Substitutions in a minibinder against an archaeal HicB family antitoxin

The target is an archaeal HicB family antitoxin from a type II toxin-antitoxin system.

Target sequence: MEFNVIIEKDDEGWYVASVPQIQGCYTQGKTIQEVLERIKEAIEVCLKADGENVKPMKFIGIQKIEM

Starting binder sequence: SKEELFEEVLEKIIEELKGLPGLASIFFLYLRRIYEGRLEIEEFTFDEVYEEFKRTNPNDNYSEEEIRKKFEKMYELFKEFEEEVENQ

The predicted pose of the binder on its target:
Amino acid sequence: MEFNVIIEKDDEGWYVASVPQIQGCYTQGKTIQEVLERIKEAIEVCLKADGENVKPMKFIGIQKIEM
Amino acid sequence: SKEELFEEVLEKIIEELKGLPGLASIFFLYLRRIYEGRLEIEEFTFDEVYEEFKRTNPNDNYSEEEIRKKFEKMYELFKEFEEEVENQ
Repeated sequence: MEFNVIIEKDDEGWYVASVPQIQGCYTQGKTIQEVLERIKEAIEVCLKADGENVKPMKFIGIQKIEM
Repeated sequence: SKEELFEEVLEKIIEELKGLPGLASIFFLYLRRIYEGRLEIEEFTFDEVYEEFKRTNPNDNYSEEEIRKKFEKMYELFKEFEEEVENQ
């Protein structure tokens, strides 16, 4: 099963990874490599805690929109 | 070993937080920071965990008291982990 991971950089310089298919599933790291390893661990933790709380979504894309 | 103790604590996080994956993710992040020496146990506080939970799980209806009880159990678990690592 594949999960979509969004990686962003916060105002303190940390990389933050989140998983839209799993509410509340996220982690942080100082490098992209670190945050990718940690998000895999976070996904496993979340699925073991509640594997039925995964939203069935197909990836289409990410678009930036200014307001 | 330190790694085996970490895995034992992780299993207990998962068991205690069945049905609360977002909170489990938060506690896992704090455990990882403690394991890596990037966070002292005194910096692991309820107020920070609760604010983070509300921000990352805005549609969750758990009460502050319920989250505090989970935090208190995790705090004791993380404190025991830190002490056991130091005694190895």

All structures and effects described here come from computation, and none has been measured experimentally.

The Leu10→Met/Gly19→Ala/Arg32→Lys variant is predicted to bind far worse than the starting design. In that design, binder Leu10 rests against target Val45, Gly19 makes a backbone hydrogen bond with target Ala49, and Arg32 lies along target Arg38 while forming a salt bridge with target Glu41. The variant cannot be placed reliably on the target, so its contacts are unknown. Alanine may restrict the loop and lysine may replace the arginine poorly, but neither effect is isolated. The starting design remains the parent.

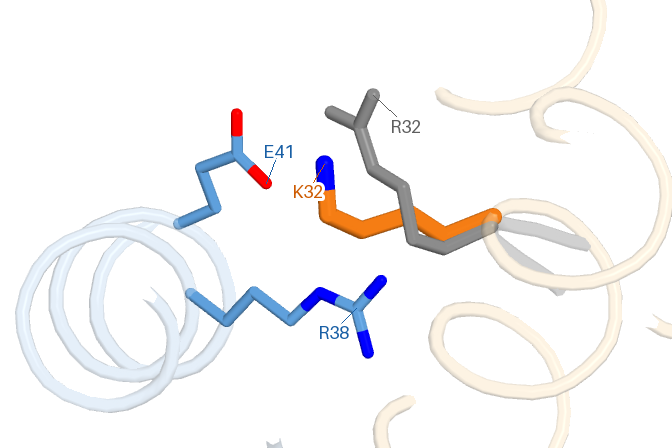
Arg32→Lys near target Arg38 and Glu41, with the variant overlaid on the parent's pose (old side chain gray, new one orange, target residues blue). Throughout, dashed lines are the polar contacts of just the one model drawn; only those that persist from model to model count as bonds in the text.

With Phe28→Tyr, in binder helix 2, the modelled interaction gets stronger. The phenylalanine sits against Glu41, Ala42 and Val45 on a target helix. Tyrosine preserves that packing and adds a hydrogen bond to Glu41. The gain plausibly arises because the ring still covers the nonpolar patch while its hydroxyl finds a partner in the neighboring carboxylate. This variant becomes the parent.

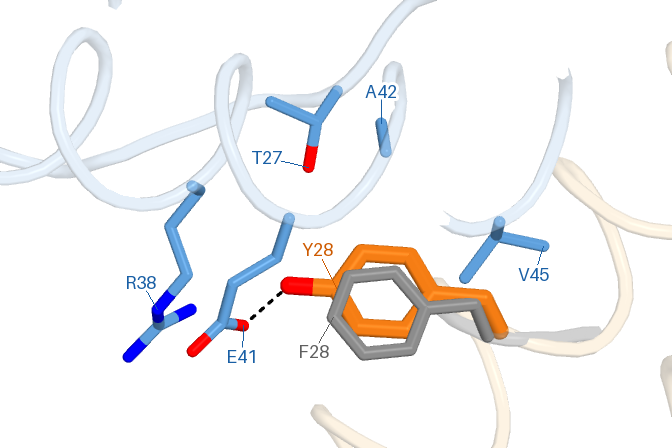
Phe28→Tyr with target Arg38, Glu41, Ala42 and Val45.

Pro21→Ile underperforms the parent in silico by a large margin. Proline, early in helix 2, contacts target Cys46 and Asp50, and isoleucine reaches both as well as target Ile22. However, binder Leu10 loses target Val45 and binder Lys18 stops packing against target Ala49. The branched side chain may shift the adjoining loop and helix 1, costing more than the added contact supplies. Proline is retained.

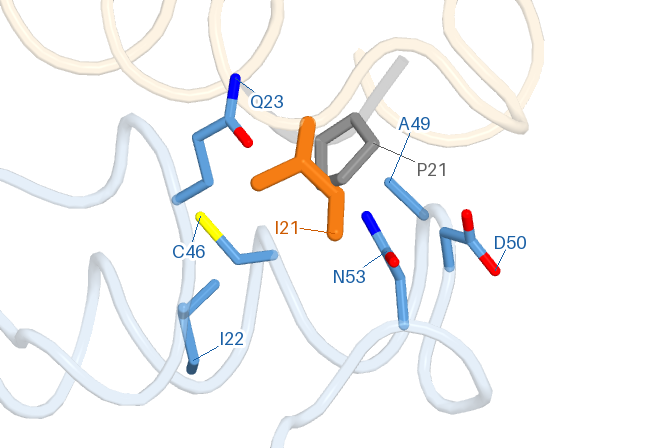
Pro21→Ile with target Ile22, Cys46, Asp50 and Asn53.

The Ile14→Leu variant, altered in helix 1, is predicted to bind worse. Both isomers contact target Val45 and Lys48, but with leucine, binder Leu10 separates from Val45, and binder Lys18 loses its hydrogen bond to the Lys48 backbone and its contact with target Ala49. Side-chain shape therefore seems to matter here, perhaps by setting how the helix lies against the target. The parent keeps isoleucine.

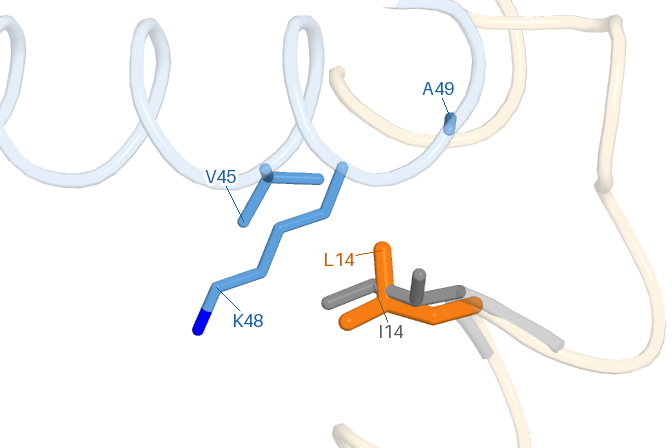
Ile14→Leu with target Val45, Lys48 and Ala49.

Arg55→Glu in helix 3 leaves the modelled interaction essentially unchanged. The arginine only grazes target Tyr26, and the glutamate has no persistent target contact. A peripheral location would explain why the charge reversal is tolerated. The substitution is not carried forward.

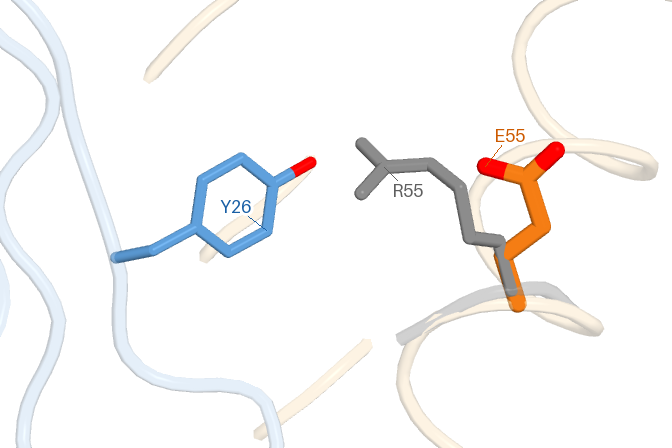
Arg55→Glu beside target Tyr26.

For Pro21→Tyr, the modelled interaction is much weaker. Where proline fits against target Cys46 and Asp50, the tyrosine variant yields no dependable bound arrangement. Together with the isoleucine result, this suggests that the site needs a compact residue, the backbone constraint of proline, or both. The parent is unchanged.

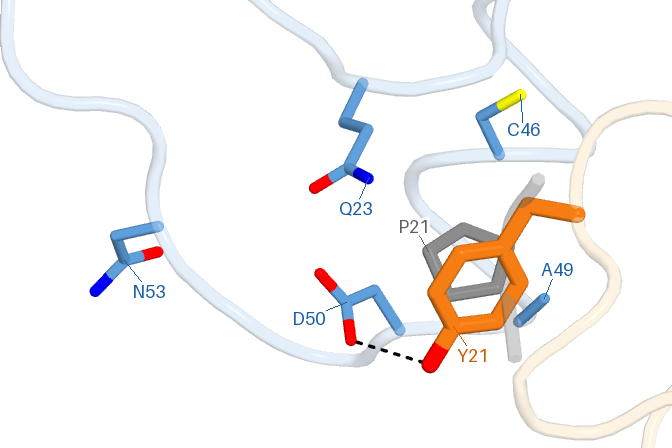
Pro21→Tyr with target Cys46, Ala49, Asp50 and Asn53.

Phe71→Tyr performs about as well as the parent in silico. Neither residue at this helix 4 position makes steady contact with the target, so the added hydroxyl has no evident partner across the interface. Phenylalanine stays.

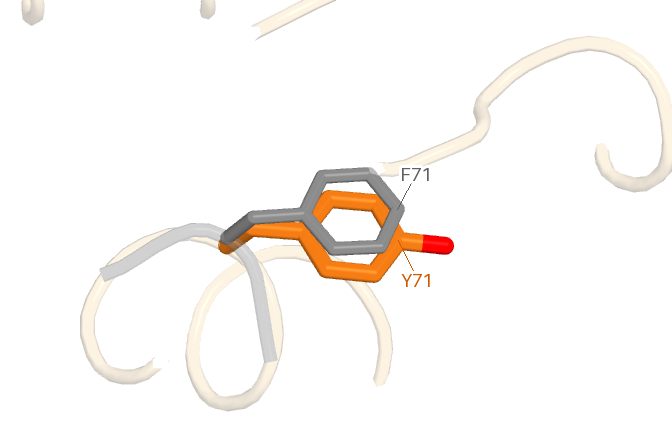
Phe71→Tyr, with no target residue near enough to be shown.

The Leu29→Val variant is predicted to bind about as well as the parent. Leucine in helix 2 lies against Tyr26 on a target strand. Valine contacts both Tyr26 and the adjacent Thr27, while binder Thr56 loses its contact with Tyr26. These small changes may offset each other, and leucine is kept.

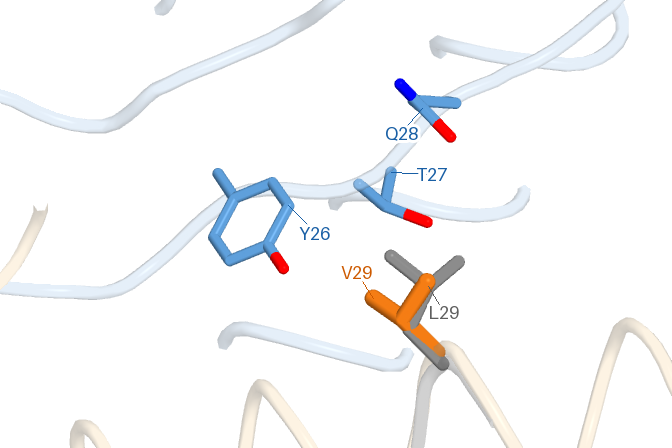
Leu29→Val with target Tyr26, Thr27 and Gln28.

Arg38→Glu, in the binder loop after helix 2, outperforms the parent in silico. The binder's arginine contacts target Trp14 and forms a salt bridge with target Glu34. Glutamate keeps the Trp14 contact and pairs instead with the target's own Arg38, although it now lies near the like charge of Glu34. Nearby, binder Leu29 gains contact with target Gln28, binder Arg33 loses its hydrogen bond to that residue, and binder Glu36 gives up both its bridge to target Arg38 and its proximity to Glu34. An acid may suit this loop because the neighboring target surface carries Lys30 as well as Arg38. The variant is adopted as the parent.

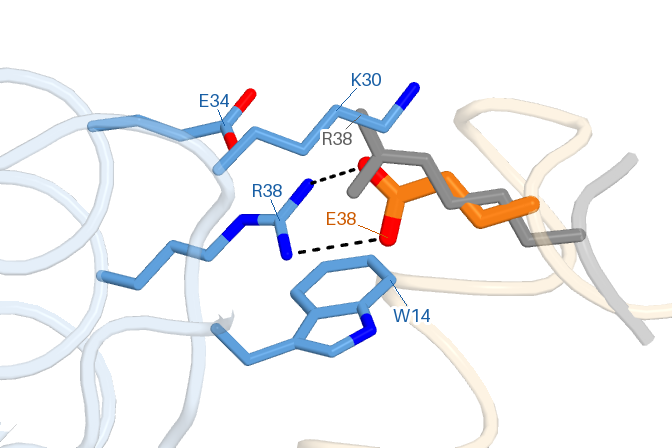
Binder Arg38→Glu with target Trp14, Lys30, Glu34 and Arg38.

Combining Glu7→Lys/Tyr28→Glu/Glu38→Phe makes the modelled interaction far weaker. Binder position 7 has no steady target contact in either form. At position 28, glutamate loses the tyrosine's hydrogen bonds to target Glu41 and the target Arg38 backbone, no longer covers target Ala42, and places a negative charge beside Glu41. Phe38 touches target Lys30 but lacks the Trp14 contact and salt bridge of the parent, although binder Glu36 resumes pairing with target Arg38. The changes at 28 and 38 are both plausible causes, and their effects cannot be separated. None of the substitutions is kept.

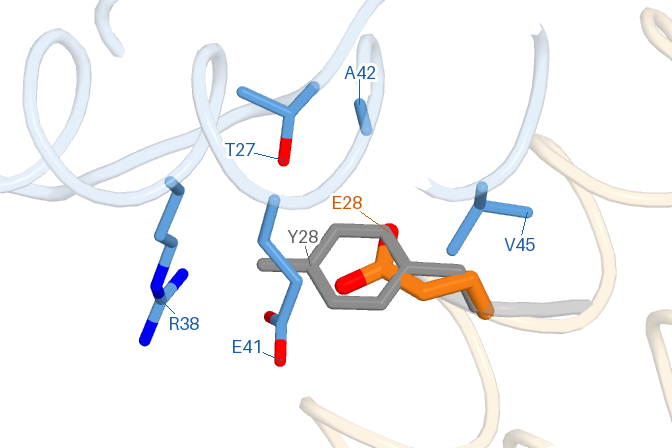
Tyr28→Glu with target Arg38, Glu41, Ala42 and Val45.

The Ile13→Val/Glu36→Asp/Glu52→Leu variant is predicted to bind better than the parent. Binder position 13 stays out of steady contact with the target. At the end of helix 2, Glu36 only brushes target Arg38, whereas the shorter aspartate forms a salt bridge with it, despite lying near target Glu34. In helix 3, Leu52 replaces a hydrogen bond to target Tyr26 with nonpolar packing against it. Binder Ser25 also gains a hydrogen bond to the target Gly24 backbone, and Tyr28 packs against target Arg38, while binder Ile26 and Leu29 lose contact with target Tyr26 and Thr27, respectively. The salt bridge and the leucine packing may both contribute, but neither is tested alone. All three substitutions pass into the new parent.

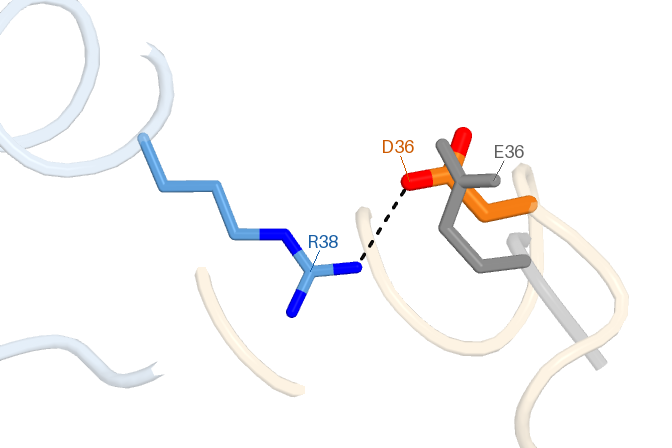
Glu36→Asp beside target Arg38.

With Leu29→Val/Arg32→Met/Glu38→Tyr, the binder underperforms severely in silico. Val29 extends the leucine's contact with target Gln28 to Tyr26 and Thr27. Met32 still lies along target Arg38 but cannot form the salt bridge with target Glu41, and Tyr38 keeps target Trp14 but loses the bridge to target Arg38. Binder Lys18 also disengages from target Lys48 and Ala49. Because Leu29→Val alone was neutral in an earlier parent, the lost charge pairs are the likelier explanation. The parent is retained.

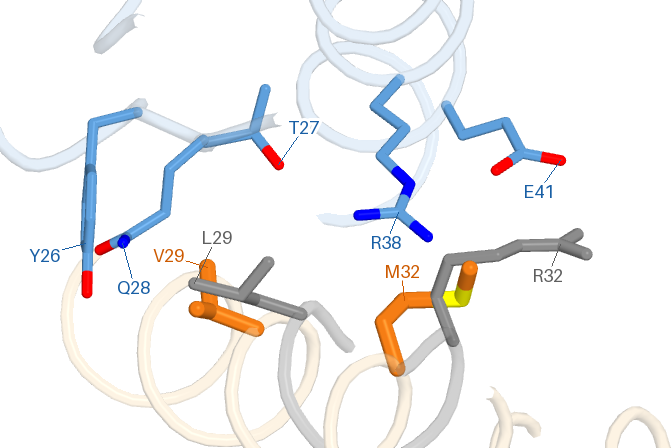
Leu29→Val and Arg32→Met with target Tyr26, Thr27, Gln28, Arg38 and Glu41.

Leu52→Met has no appreciable effect on predicted binding. Methionine packs against target Tyr26 as leucine does, and binder Tyr28 regains a hydrogen bond to the target Arg38 backbone without evident benefit. Either nonpolar side chain appears adequate beside the aromatic ring, and leucine remains in place.

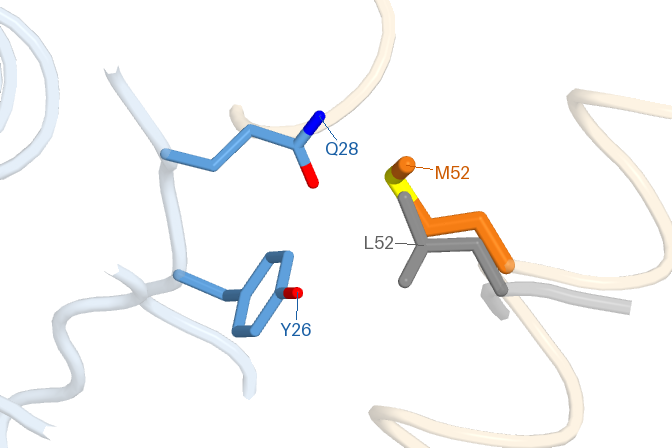
Leu52→Met with target Tyr26 and Gln28.

Ala24→Arg/Glu38→Thr/Asn57→Lys is predicted to bind much worse. In the parent, Ala24 in helix 2 lightly touches target Val45 and Ala49, Glu38 engages target Trp14 and Arg38, and Asn57, in a loop, skims target Gln23 and Gly24. No reliable complex is obtained for the variant. Arginine may be too large for the space at position 24, and threonine cannot supply a salt bridge, but the individual contributions are unknown. The variant is discarded.

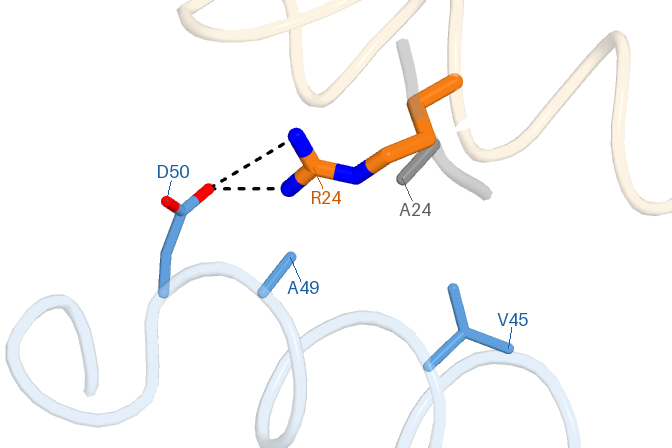
Ala24→Arg with target Val45, Ala49 and Asp50.

When Ala24→Gly is made alone, the modelled interaction gets weaker. Glycine keeps only a faint contact with target Val45 and loses the alanine's light touch on target Ala49. So small a change in contacts does not fully explain the result, and the lower helix propensity of glycine may contribute. Alanine is kept.

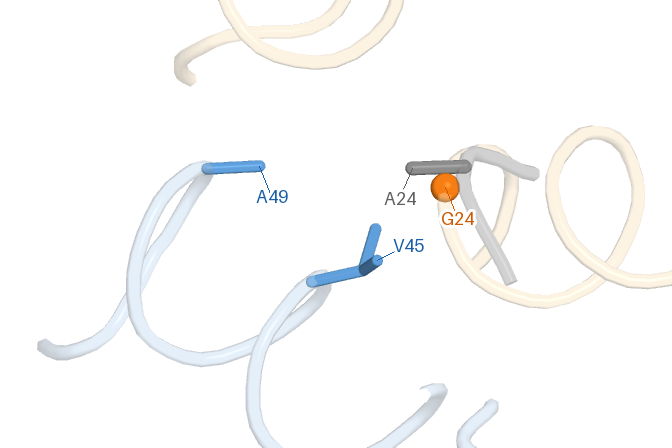
Ala24→Gly with target Val45 and Ala49.

The Leu10→Met/Pro21→Ile/Asp36→His variant strongly underperforms in silico. Met10 maintains the contact with target Val45, and Ile21 adds target Ile22 to the proline's contacts with Cys46, Asp50 and Asn53. His36 only grazes target Arg38, so the aspartate's salt bridge is gone, and binder Glu38 loses target Trp14. Pro21→Ile alone caused a large predicted loss in an earlier parent and could account for much of this one, though the missing bridge may add to it. The parent stands.

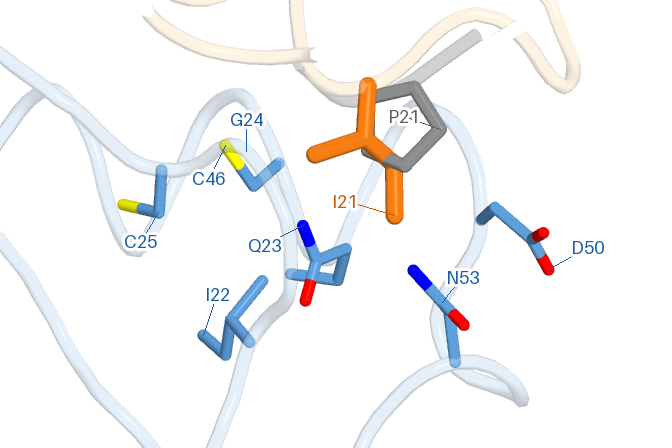
Pro21→Ile with target Ile22, Cys46, Asp50 and Asn53.

The best design overall carries Ile13→Val/Phe28→Tyr/Glu36→Asp/Arg38→Glu/Glu52→Leu. It is predicted to bind far better than the starting design, and its interface is modelled with confidence.

Final binder sequence: SKEELFEEVLEKVIEELKGLPGLASIFYLYLRRIYDGELEIEEFTFDEVYELFKRTNPNDNYSEEEIRKKFEKMYELFKEFEEEVENQ

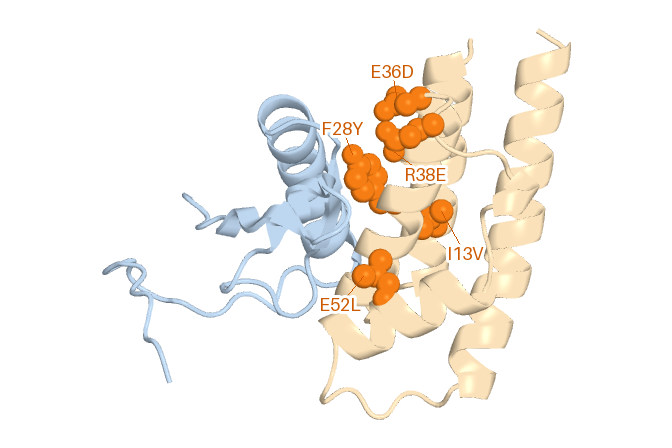
The final complex, with the target in pale blue, the binder in pale orange and side chains that differ from the starting design as orange spheres.

The predictions favor a binder that fits closely along the target helix from Glu41 to Ala49. Binder Tyr28 supplies an aromatic ring over target Ala42 and Val45 and a hydroxyl for target Glu41. Binder Leu10 and Ile14 provide aliphatic packing at Val45, while Lys18 and Gly19 hydrogen-bond to the target backbone at Lys48 and Ala49. Compact residues are preferred nearby, with proline at binder position 21 and alanine at 24.

Around target Glu41 and Arg38, the models favor complementary charges: arginine at binder position 32 for the former, and acids at 36 and 38 for the latter, although only Glu38 is supported by a single substitution. On the target strand side, binder Ser25 hydrogen-bonds to the backbone, position 29 accepts leucine or valine, and position 52 accepts leucine or methionine against target Tyr26. The substitutions tried at binder positions 55 and 71 make little difference.

The predictions argue against isoleucine or tyrosine at binder position 21, leucine at 14 and glycine at 24. Less certainly, because these occur only in combinations, they also disfavor an acid at 28, arginine at 24 and the removal of the salt bridges made by positions 32, 36 and 38.